# Designing a minibinder for ribosome hibernation promoting factor

The target is ribosome hibernation promoting factor from Gammaproteobacteria.

Target sequence: MYTINITGHHVDITPAIKDHINEKMSKIAKLSDQITSVNVTLVQDSKEQKAEARIHLPGKELFATASSEDRLFHAIDGMIEKLARQVDKHKTKQASGNHKAEVAS

Starting binder: SDEEEAKKVLEMIEEAAKNKDKEALERLLQLAVALAKKLKGPIKDIYWRYADLAYKALMKVNKEEANQ

Folding the sequences together gives this model.
Amino acid sequence: MYTINITGHHVDITPAIKDHINEKMSKIAKLSDQITSVNVTLVQDSKEQKAEARIHLPGKELFATASSEDRLFHAIDGMIEKLARQVDKHKTKQASGNHKAEVAS
Amino acid sequence: SDEEEAKKVLEMIEEAAKNKDKEALERLLQLAVALAKKLKGPIKDIYWRYADLAYKALMKVNKEEANQ
Repeated sequence: MYTINITGHHVDITPAIKDHINEKMSKIAKLSDQITSVNVTLVQDSKEQKAEARIHLPGKELFATASSEDRLFHAIDGMIEKLARQVDKHKTKQASGNHKAEVAS
Repeated sequence: SDEEEAKKVLEMIEEAAKNKDKEALERLLQLAVALAKKLKGPIKDIYWRYADLAYKALMKVNKEEANQ
């Protein structure tokens, strides 16, 4: 089980936005049972809409960001895609941790 | 057809925005997001654009109410 906090700066966190982020994060959480908390920040300024997220795992923090000039949901989904990729990478490394023979590339 | 349904949703968003109907805009925002998630192909991106449109309209109405 994990906690999720969603904050807006000049962005109202409507039920639709909250439900969308919660649903997407629940799918990401299925990739790793180590997630303890998620902090999402949505920001609108004069030139862009930006979505940021931090995922906390034991001993690690994953961070993703994306922006769009005029499409908030596009920024949100872009951030979510990056975040999911990072979680999947972390899961893969964790599953094969001590068995990995690869020297850092 | 999916295209005819999408056109109806857009018209509903535009009408709700014209009427400053927050409740309708919130429902249409949720509808557009749900359809964007459910449907496949090019229509998917159309509903994401509608979600952004409904959201912007809702924020505009909220701003106008705060200033009144």

All structures and binding changes here are computed predictions, not lab measurements.

## Trial 1: K56D

The binder bearing K56D is predicted to hold the target less well than the starting design, our first baseline. K56, on the binder's third helix, hydrogen-bonds to the backbone of target loop residue D70. Aspartate only grazes the target's D70 and Q49. It is shorter and cannot donate that bond, which probably explains the drop.

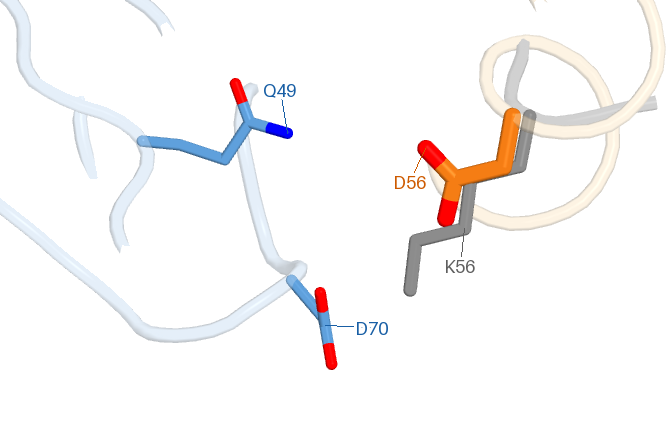
K56D near target Q49 and D70, with the old side chain in gray, the new one in orange and target residues in blue. These views use one predicted model apiece and draw its polar contacts as dashes; the text goes by what most predictions agree on, which may be fewer bonds.

## Trial 2: M59Q

M59Q brings a large rise in predicted affinity. Further along the third helix, methionine simply rests against target D12. Glutamine instead hydrogen-bonds to the target's H10 backbone and to Q44 on a strand, while binder L29 picks up contact with target T14. An amide can both donate and accept hydrogen bonds, which seems to suit this polar patch. M59Q joins the baseline.

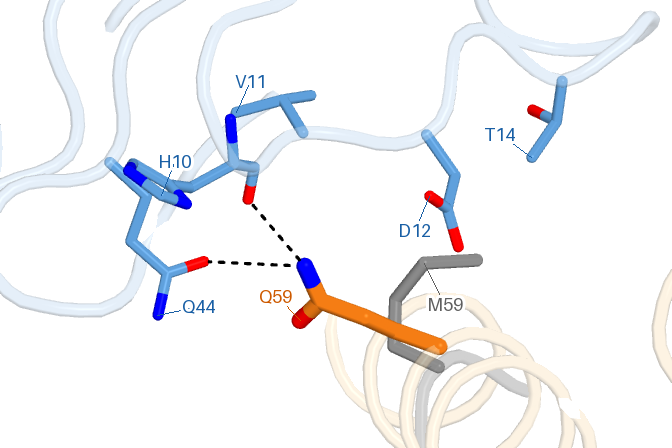
M59Q with target H10, V11, D12, T14 and Q44.

## Trial 3: K56W

As a result of K56W, much of the predicted affinity is lost. The baseline lysine both lies against target D70 and bonds to its backbone. Tryptophan gives up these contacts and leans on the target's Q44 and Q49 instead, apparently a poor exchange. K56 stays.

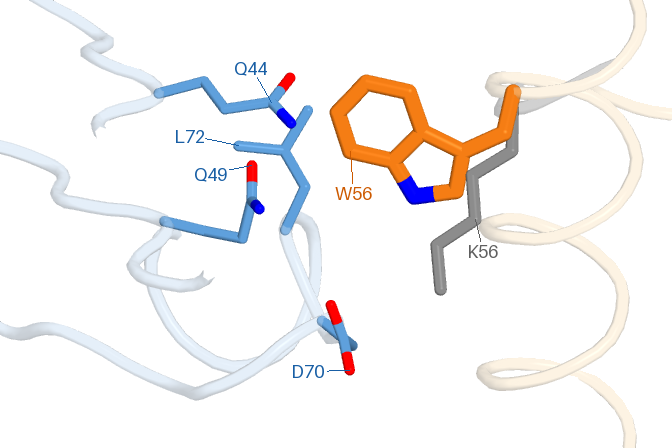
K56W with target Q44, Q49, D70 and L72.

## Trial 4: L29Y/K56S

With L29Y/K56S, binding is expected to fall far below the baseline. L29, on the binder's second helix, touches target T14, A16 and F73, but the variant has no reliable placement on the target. Tyrosine could crowd that spot, and serine is probably too short to reach D70. The blame can't be divided, and neither swap is kept.

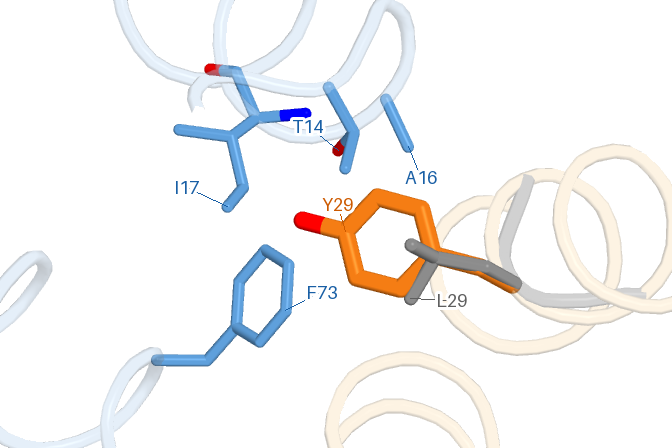
L29Y with target T14, A16, I17 and F73, the variant overlaid on the baseline's pose.

## Trial 5: K56H

Given K56H, the model expects greatly diminished binding. It cannot settle on a complex, so there are no new contacts to inspect. Histidine is shorter than lysine and mostly uncharged. Together with the aspartate and tryptophan results, this suggests that the target's D70 loop favors a long, flexible, positive side chain.

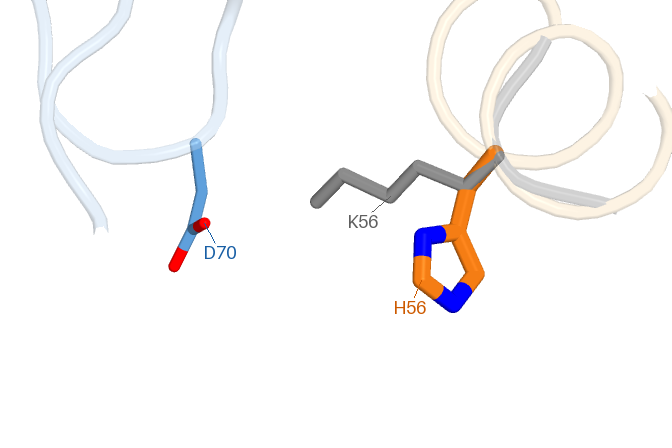
K56H with target D70, the variant overlaid on the baseline's pose.

## Trial 6: K37Q

The K37Q binder is predicted to stick far less well than the baseline. From the second helix, K37 lies against target H20, hydrogen-bonds to it and forms a salt bridge with E23 on the same target helix. The variant gives no trustworthy pose. Glutamine can hydrogen-bond but has no charge, so the missing salt bridge is a plausible cause.

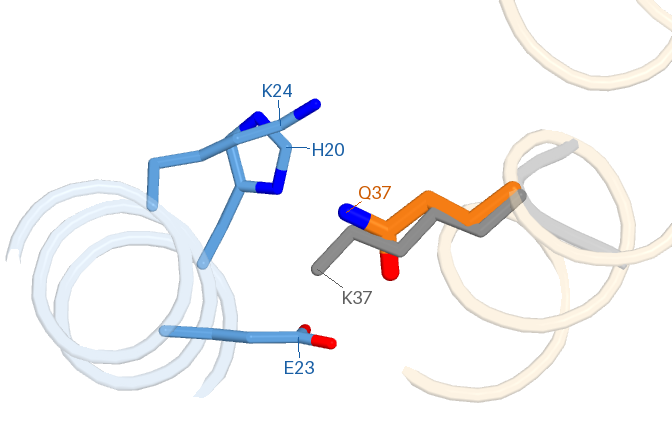
K37Q with target H20, E23 and K24, the variant overlaid on the baseline's pose.

## Trial 7: D52N/L58W

For D52N/L58W, predicted affinity is sharply down. Binder D52 is well connected: it forms a salt bridge with target R71, sits against R71 and F73, and hydrogen-bonds to the backbone of L72 and F73. Binder L58 only brushes target T14.

The variant's docking is too uncertain to read. Asparagine removes a charge from that network and tryptophan adds bulk near the interface, so either could be responsible. Both are dropped.

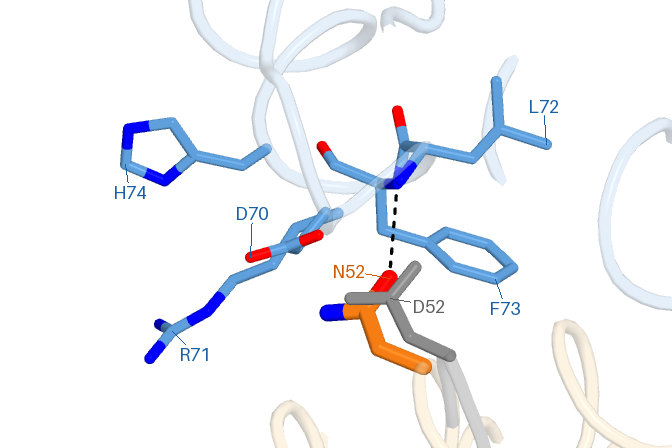
D52N with target D70, R71, L72, F73 and H74.

## Trial 8: Q59I

Q59I costs a great deal of predicted affinity. Glutamine's hydrogen bonds to the target's H10 backbone and Q44 give way to simple contact with D12, and binder Y55 stops packing against D12 too. Isoleucine resembles the original methionine in offering a nonpolar surface, which strengthens the case that this position needs a polar tip.

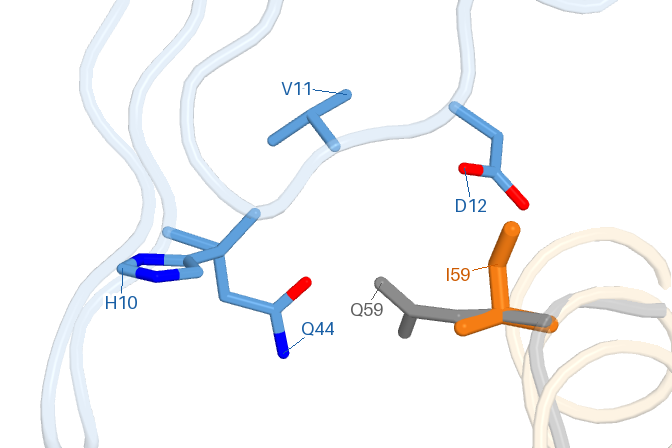
Q59I with target H10, V11, D12 and Q44.

## Trial 9: Y55K

Once Y55K is in place, binding is expected to decrease steeply. Y55, on the third helix, hydrogen-bonds to the target's D12 backbone and nestles against D12, T14, I17 and L72. With lysine, the model finds no convincing arrangement. One possible reason is that a charged tip is costly to bury beside the hydrophobic I17 and L72.

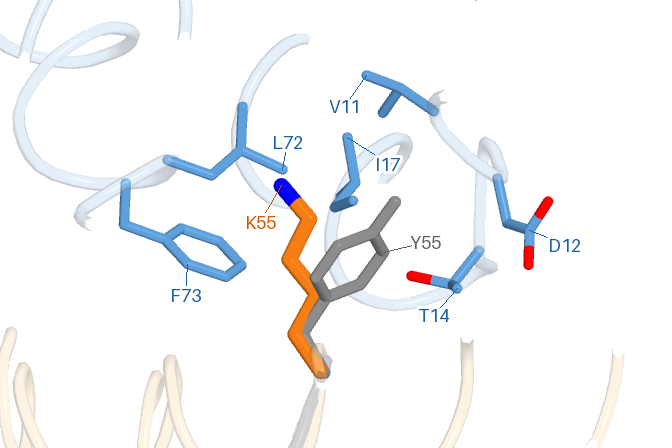
Y55K with target V11, D12, T14, I17, L72 and F73, the variant overlaid on the baseline's pose.

## Trial 10: K37L

With K37L, the model expects much weaker binding. Leucine still rests on target H20, but the hydrogen bond to it and the salt bridge to E23 are gone. Binder K56 also loses its packing against target D70. Neither a neutral polar residue nor a hydrophobic one has matched K37, which points to the value of its charge.

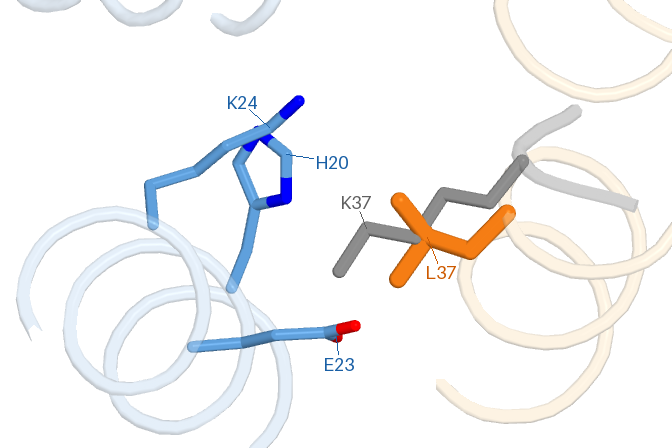
K37L with target H20, E23 and K24.

## Trial 11: Y55Q

The binder carrying Y55Q is predicted to grip the target better than the baseline. Glutamine keeps tyrosine's hydrogen bond to the target's D12 backbone and its contact with I17. It gives up packing on D12, T14 and L72, but adds a hydrogen bond to T14.

The neighbors adjust as well. Binder Q59 moves its backbone hydrogen bond from target H10 to D12 and settles against V11 and D12, while binder K56 no longer packs on target D70. A slim, neutral amide may fit this loop better than a ring or lysine's charge does. Y55Q is carried forward.

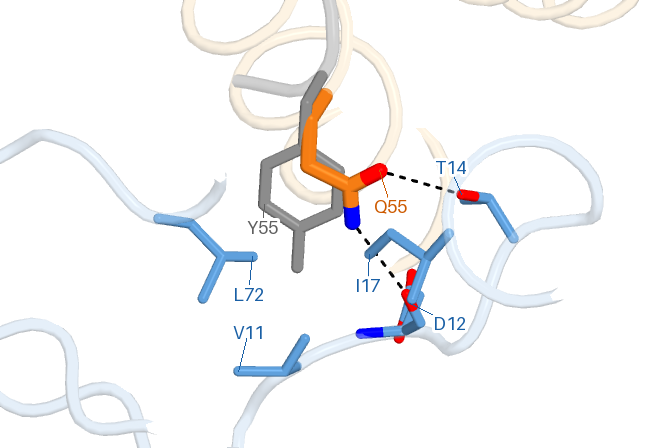
Y55Q with target V11, D12, T14, I17 and L72.

## Trial 12: Q59G

Q59G sends predicted affinity far down. Without a side chain, position 59 scarcely reaches target D12, losing the packing on V11 and D12 and the hydrogen bonds to Q44 and the D12 backbone. Binder K56 also loses its bond to the target's D70 backbone. Glycine tends to destabilize helices, which may add to the cost.

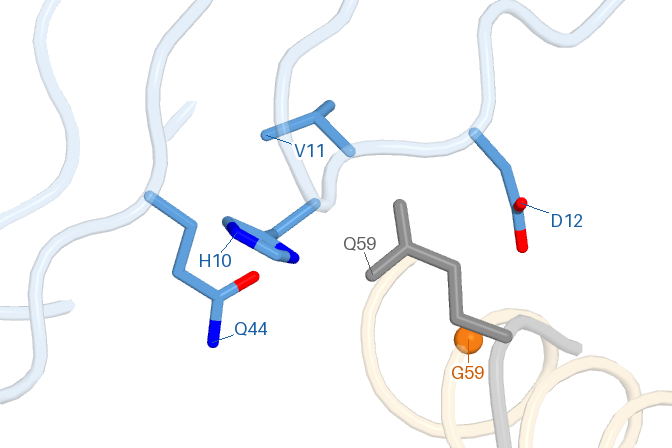
Q59G with target H10, V11, D12 and Q44.

## Trial 13: L29A/L58I

As a result of L29A/L58I, the design gains predicted affinity. Where binder L29 touches target T14, A16 and F73, alanine just skims A16. Meanwhile I58 packs against T14, which L58 hardly reaches. Elsewhere, binder Q30 gains a hydrogen bond to target D19, and binder Q55 and N62 gain packing on target T14 and D12, respectively.

The smaller residue may let the helices settle closer, or isoleucine may fit T14 better. Neither swap is tested alone, so the credit goes to the pair, and both enter the baseline.

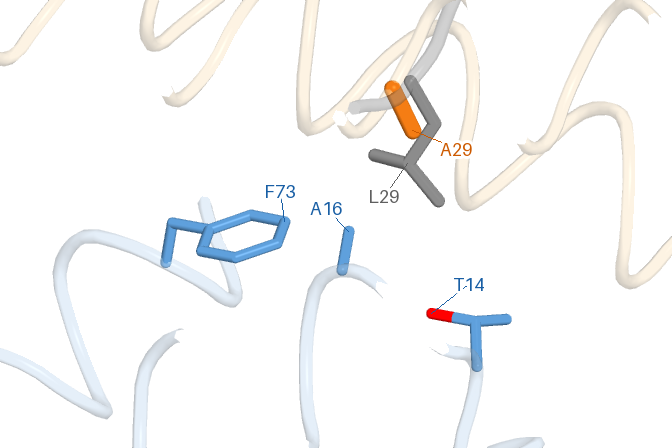
L29A with target T14, A16 and F73.

## Trial 14: Q59E

With Q59E, binding is expected to stay about level with the baseline. Glutamate keeps the packing on target D12 and the hydrogen bond to its backbone. It loses the contacts with target V11 and Q44 and puts a negative charge near D12's own, yet these apparent drawbacks hardly register. Glutamine and glutamate share their length and a backbone hydrogen bond, which may be what matters most here. The baseline retains Q59.

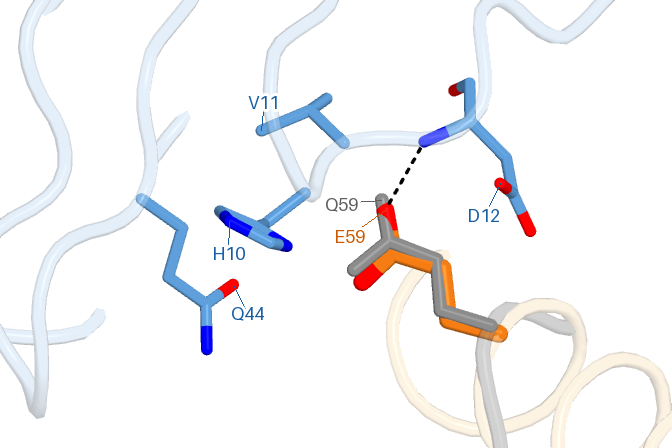
Q59E with target H10, V11, D12 and Q44.

## Trial 15: D45R/A51Q

Given D45R/A51Q, the model expects far poorer binding. On the third helix, D45 forms a salt bridge with target R71, and A51 sits against target F73. No dependable pose emerges for the variant. Arginine would put a like charge near R71, and glutamine would bring polar bulk to an aromatic contact. Either could hurt, and neither is kept.

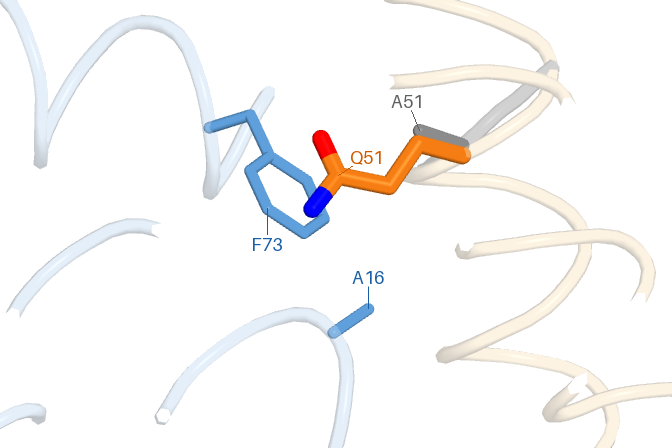
A51Q with target A16 and F73, the variant overlaid on the baseline's pose.

## Trial 16: A51F

The A51F binder is predicted to hold on much more weakly than the baseline. Phenylalanine touches more of the target than alanine does, adding A16 and I17 to F73. However, binder V33 loses contact with F73, and binder D52 loses its hydrogen bond to the F73 backbone. The ring seems to disturb a better fit around it, so A51 stays.

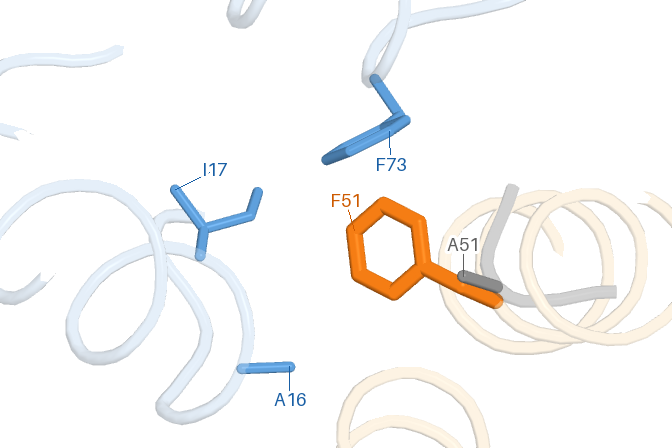
A51F with target A16, I17 and F73.

## The final design

The best design comes from trial 13 and carries L29A/Y55Q/L58I/M59Q. It is predicted to bind far better than the starting design, with a confidently modelled interface.

Final binder: SDEEEAKKVLEMIEEAAKNKDKEALERLAQLAVALAKKLKGPIKDIYWRYADLAQKAIQKVNKEEANQ

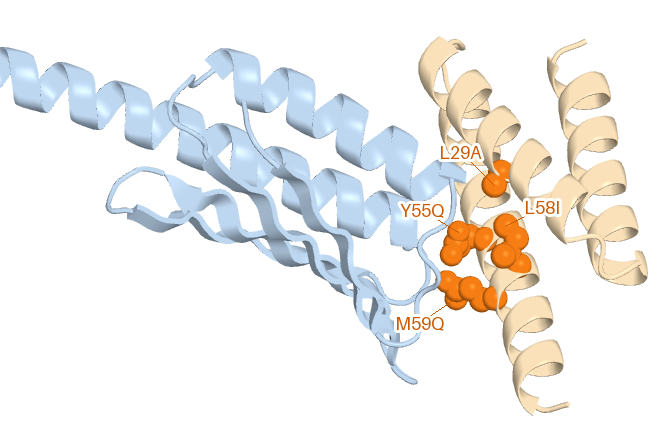
The final complex, with the target in pale blue, the binder in pale orange and side chains that differ from the start as orange spheres.

## What this target wants

Along the target's V11 to T14 stretch, the predictions favor polar side chains that can hydrogen-bond to the backbone. Glutamine does best among those tried at binder position 55, and glutamine or glutamate suits 59, with N62 also bonding to target D12. The combination of a small A29 with I58 against target T14 is favored too.

On the target's helix, the predictions favor binder K37 reaching H20 and E23, and at the D70 backbone they favor binder K56. Target F73 is surrounded by binder V33, W48, A51 and D52, with D52 bonding to the L72 and F73 backbone and D45 pairing with target R71. Keeping both aspartates looks prudent, though each was changed only alongside another swap.

The predictions argue against replacing either lysine, putting a large ring at 51 or lysine at 55, and making 59 hydrophobic or glycine. Extra bulk that displaces an existing hydrogen bond tends to be a poor trade against this target.